The target is a BadM/Rrf2 family transcriptional regulator from Acetobacterium.

Target sequence: MKVTSGVEQAVCILLMLASQQDGQPLKSITLSKRLQVSDSYLKKILRKLVVGGLINSNASKTGGFTLAKPDEAITLLDVFEAIEGSEPFFVPSNLVEKVFLMPETIEKNKNAVRNVISEAEALFKDSLKKCKLKQLRYYDQNNIPGVVDWNAIVENELVLKGGDTLAKK

Starting sequence of the 86-residue minibinder: SNLTILELLAGIRANFTALGKTDDDDEKDALASGAGPYIQAALAKLEEKGQDDNAKALKTKVTSQDLDSHDMEPVFKVLDEIAANQ

Computed backbone of the complex, before any changes:
């Protein structure tokens, strides 16, 4: 198990949604262009975030995505579980029983390994639970969360050559 | 406006059944969007009734399910187990 690029991309998506001016929905094209990923790949991440309860998909003609919860109610653990799943890190199999012939020793050592992994898993999850999305946002010198019109930035990049007017705030 | 747990589980089943039958990305987006509210409402209602084990089982299964798979039976099995406990 590792924290994949999907988790990093999901955090970026959620931060973009949290910082979007006036809470307006972000279109999938805005997200995919900014993240520099294909639309098909982005949609797979977005579906996991919708099913995980972290974003809402708007069914209207304009479409787009918004946060389903305030940024103080979303933890890095929520993001990890939405992307990688909520199953325990160690799911026992019969592999050791197929390879070896000492059933009492096999069972003792399987339980020892399970316990070690379960302890590490608890520590990992407890650490992620302490990190709220709100903590990862940009704040200006007055402790005001940064706001960006991502749709406008990406639209300007798609239409105009030269001249960069990226978020001034 | 207050759906029962059994009605919410049926909504989840209907969306995942359709997800298992399609390869169309736009249809997958619509079905994920349709499933999400049923899942979140079911989780909330299970927790309100003190069924934390059922809520955890539901959350774990729906977040671990391969949404591109044609085999949704693992989801249905969890839905059936929760329904049987109602």
């Amino acid at each position: 198990m590792k924290v994949t690029s999907g988790v990093e991309q999901a955090v970026c998506i959620l931060l973009m949604l949290a910082s979007q001016q006036d809470g307006q929905p972000l279109k999938s094209i805005t997200l995919s262009k900014r993240l520099q990923v294909s639309d098909s790949y982005l949609k797979k991440i977005l579906r996991k975030l919708v099913v995980g309860g972290l974003i809402n998909s708007n069914a209207s003609k304009t479409g787009g995505f918004t946060l389903a919860k305030p940024d103080e109610a979303i933890t890095l653990l929520d993001v990890f579980e939405a992307i990688e799943g909520s199953e325990p890190f160690f799911v026992p199999s019969n592999l050791v029983e197929k390879v070896f012939l000492m059933p009492e020793t096999i069972e003792k050592n399987k339980n020892a390994v399970r316990n070690v992994i379960s302890e590490a898993e608890a520590l990992f999850k407890d650490s992620l639970k302490k990190c709220k999305l709100k903590q990862l946002r940009y704040y200006d010198q007055n402790n005001i969360p940064g706001v960006v019109d991502w749709n406008a930035i990406v639209e300007n990049e798609l239409v105009l050559k030269g001249g960069d007017t990226l978020a001034k705030k | 406006s207050n759906l029962t747990i059994l009605e919410l589980l049926a909504g989840i089943r209907a969306n995942f059944t359709a997800l298992g039958k399609t390869d169309d990305d736009d249809e997958k987006d619509a079905l994920a969007s349709g499933a999400g509210p049923y899942i979140q409402a079911a989780l909330a209602k299970l927790e309100e009734k003190g069924q934390d084990d059922n809520a955890k089982a539901l959350k774990t299964k729906v977040t671990s399910q391969d949404l591109d798979s044609h085999d949704m039976e693992p989801v249905f099995k969890v839905l059936d187990e929760i329904a049987a406990n109602q």

Every structure and outcome described here is a computed prediction, not a laboratory measurement.

The mutation D68Y, in the loop after the binder's third helix, is predicted to weaken binding. In the starting design, D68 forms a salt bridge with K44 of the target. Tyrosine removes the negative charge and puts a bulky ring in its place, and the variant cannot be placed on the target with confidence. Loss of the charge pair is a plausible cause, although without a reliable structure it cannot be separated from the effect of the added bulk. D68 is kept.

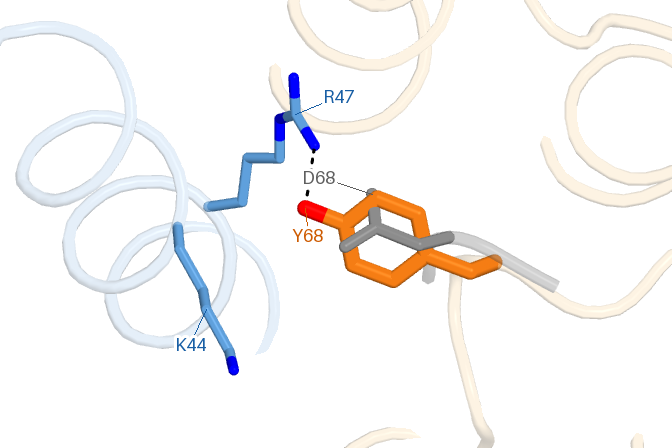
D68Y beside target residues K44 and R47, with the old side chain in gray, the new one in orange and the target's residues in blue. The close-ups each come from a single predicted structure, whose polar contacts are dashed; a bond that most other predictions lack is treated as absent in the text.

With G36A, in the binder's second helix, the modelled interaction gets stronger. Glycine only grazes V50 of the target, whereas the methyl group of alanine rests against it. Alanine also favors a helical backbone more than glycine does, so the mutation may both fill a small nonpolar gap and steady the helix. This variant becomes the parent sequence, on which further mutations are made and against which they are judged.

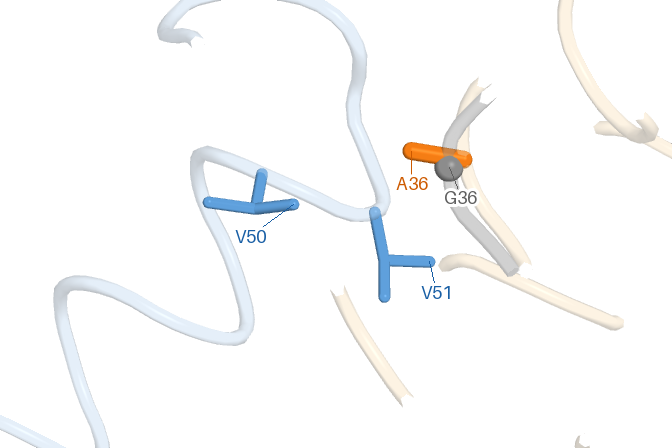
G36A with V50 and V51 of the target.

L31A, also in the second helix, is predicted to strengthen binding greatly. Neither leucine nor alanine makes a lasting contact with the target from this position, so direct contacts do not explain the result. The one gain is elsewhere, where the binder's L67 now lies against the target's K48. Removing the larger side chain may let the binder settle differently against the target, but that is an inference. L31A joins G36A in the parent sequence.

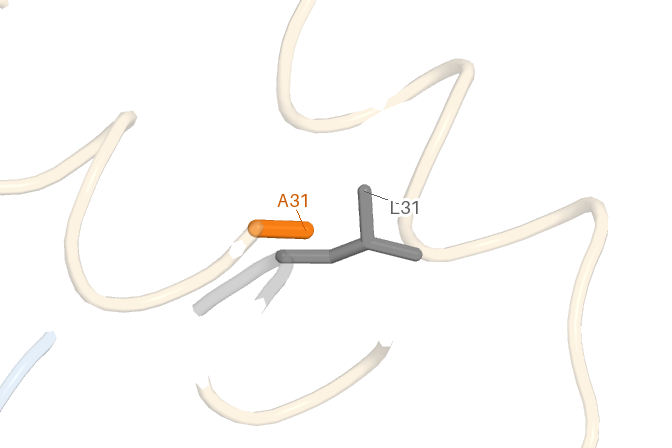
L31A, with no target residue near enough to be drawn.

In the first helix, R13K leaves predicted binding about the same. Both side chains are long and positively charged, and neither has a steady partner on the target. A close approach between two positive charges, the binder's K28 and the target's R47, disappears in this variant without evident benefit. The parent sequence retains R13.

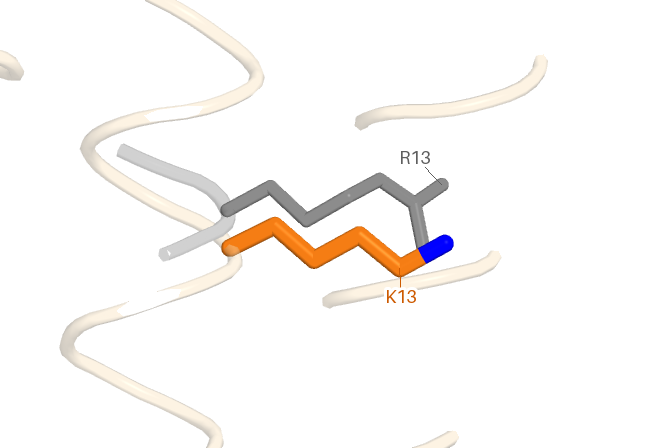
R13K, at a position with no target residue within drawing distance.

The modelled interaction gets much weaker with A32E, in the second helix. The binder's A32 sits against the target's R47. Glutamate keeps that contact, reaches the target's V51 and forms a salt bridge with R47, all of which looks favorable in isolation. However, the binder's D25 and D29 both lose their salt bridges to the same arginine, and its K28 no longer lies against it. The new carboxylate appears to compete for a residue that already has partners, gaining one interaction at the expense of a network. A32 stays.

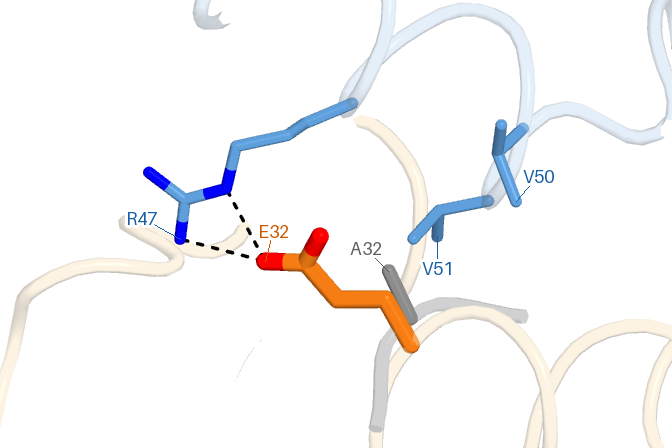
A32E among target residues R47, V50 and V51.

D29M, about one helical turn away, is predicted to strengthen binding. Aspartate here pairs with the charge of the target's R47. Methionine gives up that salt bridge but fits against L46, R47, S57 and F65 of the target, and the binder's T63 also gains a contact with the target's G85. A flexible, nonpolar side chain seems well suited to a patch lined by leucine, phenylalanine and the hydrocarbon stem of arginine. The binder's D25 meanwhile still offers R47 a negative charge. D29M is carried forward with G36A and L31A.

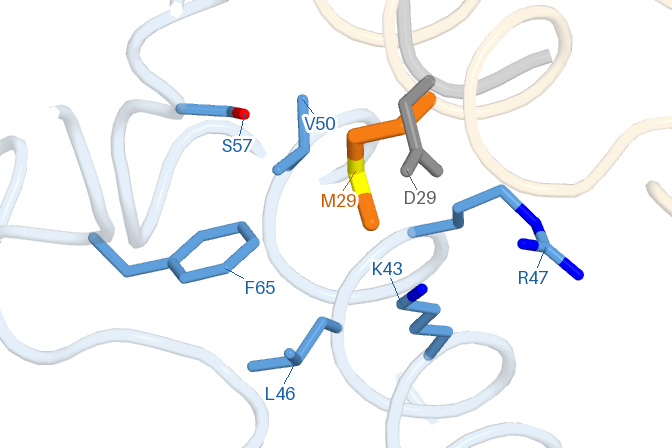
D29M with the target's K43, L46, R47, V50, S57 and F65.

V62T, in the third helix, makes little difference to the modelled interaction. Valine rests on the target's V51, while threonine, similar in shape but more polar, only brushes it. The contact between the binder's T63 and the target's G85 is also lost. Neither contact appears to be decisive, and the parent sequence keeps V62.

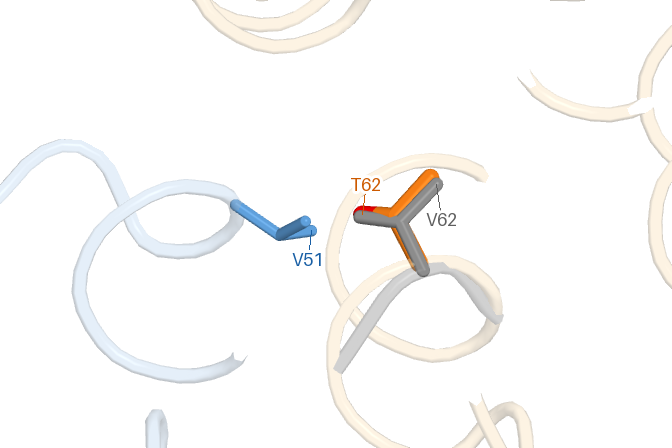
V62T next to V51 of the target.

The variant A32R is predicted to bind far more weakly. Where alanine lies against the target's R47, arginine lies against its V50 and V51, and the binder shifts on the target surface. In the new position, the binder's A30 meets the target's A59, and its S33 touches and hydrogen-bonds to the target's N56. In exchange, binder residues D25, K28 and M29 lose their packing against target residues K43, R47 and S57, respectively. Repulsion from R47 may contribute, but since glutamate also fares badly here, the simpler inference is that position 32 has no room for a long side chain of either charge. Alanine is retained.

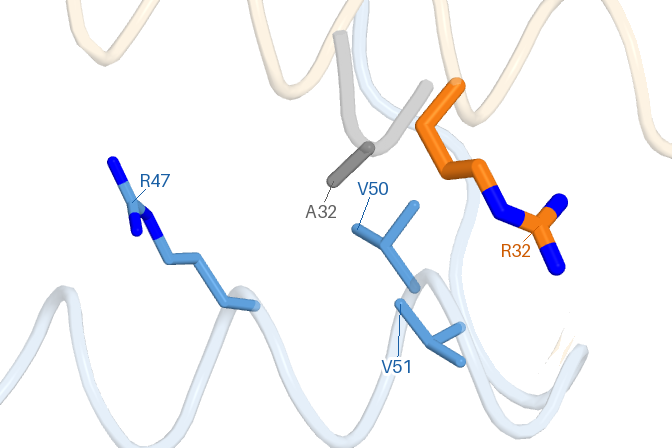
A32R with R47, V50 and V51 of the target.

Predicted binding is essentially unchanged by T60I, in the third helix. Threonine touches both S86 and E87 in a loop of the target, and isoleucine touches only E87. Both residues branch at the beta carbon, and the exchange suggests that neither the hydroxyl group nor the contact with S86 contributes much. The mutation is not carried forward.

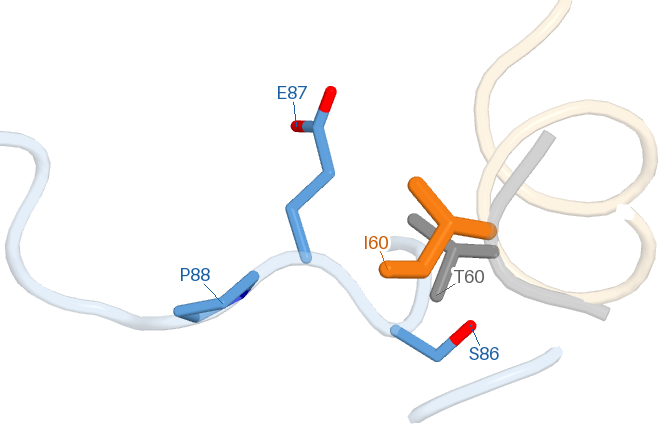
T60I alongside target residues S86, E87 and P88.

With D25E, in the second helix, the modelled interaction holds about steady. Aspartate lies against the target's K43 and forms a salt bridge with its R47. Glutamate, longer by one methylene group, keeps the bridge but loses the K43 contact, and the binder's D68 stops packing against the target's K44. The preserved charge pair may matter more than the exact length of the side chain. D25 remains in the parent sequence.

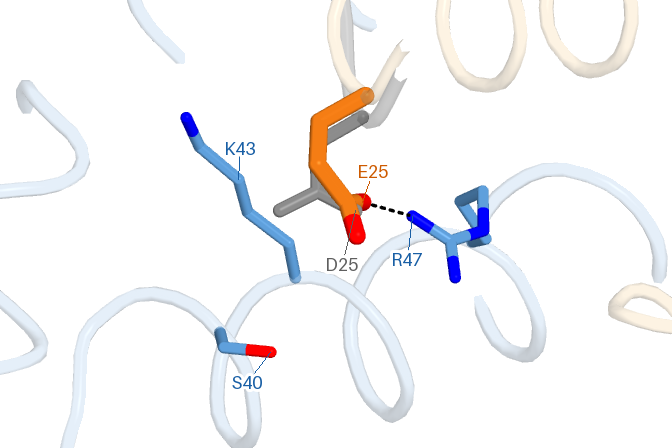
D25E with the target's S40, K43 and R47.

The same exchange in the fourth helix, D80E, has no appreciable effect on predicted binding. Neither acid makes a persistent contact with the target. A mutation that preserves charge away from the interface would be expected to change little, and the parent sequence stays as it is.

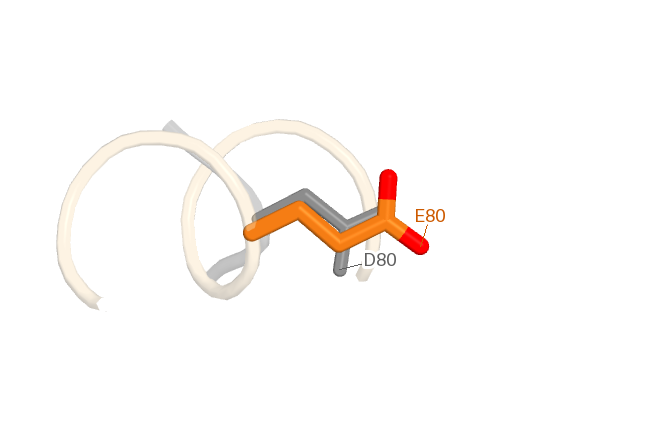
D80E, with no target residue close enough to show.

I39L, in the second helix, leaves the modelled interaction much as it was. Isoleucine and leucine are nonpolar isomers, and each makes only glancing contact with the target's V51. Moving the branch point brings no closer fit, and I39 is kept.

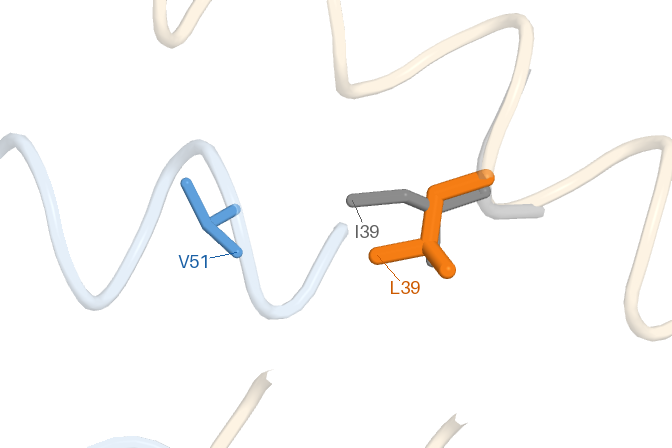
I39L near the target's V51.

V62F is predicted neither to strengthen nor to weaken binding appreciably. Phenylalanine rests against the target's V51 just as valine does, and its larger ring finds no additional partner. Taken with V62T, this suggests that position 62 of the binder tolerates changes in both size and polarity. The parent sequence again keeps valine.

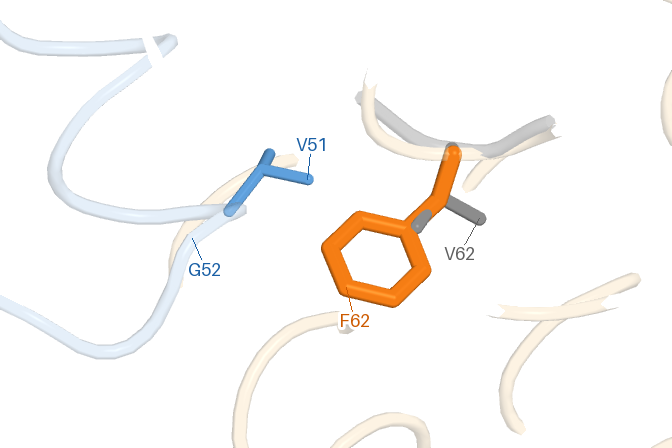
V62F with target residues V51 and G52.

M29R makes the modelled interaction far weaker. Methionine lies against L46, R47, S57 and F65 of the target, whereas the arginine variant yields no dependable arrangement of the complex. Its contacts therefore cannot be read. A likely difficulty is that a large, positively charged group would have to enter a partly nonpolar site flanked by the target's own positive K43 and R47. M29 is retained.

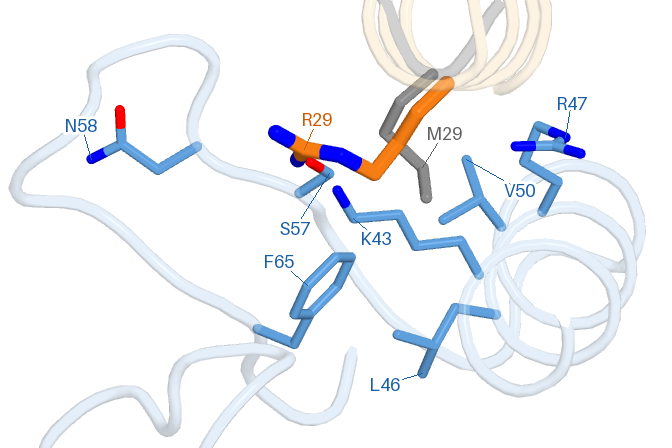
M29R, laid onto the pose of the parent sequence, with the target's K43, L46, R47, V50, S57, N58 and F65.

At the same position, M29Y is predicted to weaken binding greatly. Tyrosine still touches the target's L46 and R47 but lacks the contacts that methionine makes with S57 and F65. The binder's T63 also loses its contact with the target's G85. The rigid ring and its hydroxyl group probably cannot follow the contour of the site as a slender methionine can. Since aspartate, arginine and tyrosine all rank below methionine, the site seems to select for shape as well as nonpolar character. The parent sequence is unchanged.

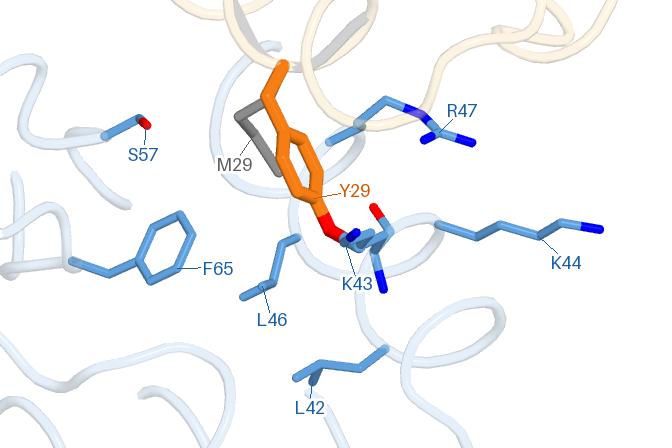
M29Y with target residues L42, K43, K44, L46, R47, S57 and F65.

The best design of the series is D29M/L31A/G36A, which has a confidently modelled interface and is predicted to bind far more strongly than the starting design.

Its sequence: SNLTILELLAGIRANFTALGKTDDDDEKMAAASGAAPYIQAALAKLEEKGQDDNAKALKTKVTSQDLDSHDMEPVFKVLDEIAANQ

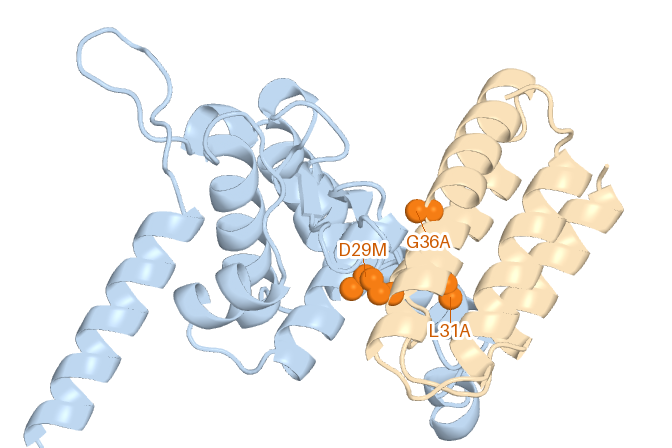
The whole final complex, with the target in pale blue, the binder in pale orange and the side chains of D29M/L31A/G36A as orange spheres.

The predictions favor a binder that meets the target's helical stretch from K43 to V51 with acidic residues for its positive charges and closely fitted nonpolar residues for its hydrophobic surface. The target's R47 is central. In the best design it forms salt bridges with the binder's D25 and D68, while K28, M29, A32 and L67 of the binder lie against it. The binder's D26 pairs with the target's K43, and D68 also pairs with the target's K44. Either acid serves at position 25, and aspartate is preferred to tyrosine at position 68.

Along the binder's second helix, the favored side chains are a flexible, nonpolar methionine at 29, reaching the target's L46, S57 and F65, a small alanine at 32 beside the target's R47, and alanine rather than glycine at 36 against the target's V50. Alanine is also strongly preferred to leucine at 31, although it has no steady contact with the target. The third helix extends the interface, with K59 pairing with the target's E81 and T63 hydrogen-bonding to its S86, but no variant tests these two residues. Binder positions 13, 39, 60, 62 and 80 accept the substitutions tried without a predicted gain. The changes to avoid, according to the predictions, are a long charged side chain at 32, arginine or tyrosine at 29, and the replacement of the acid at 68 by tyrosine.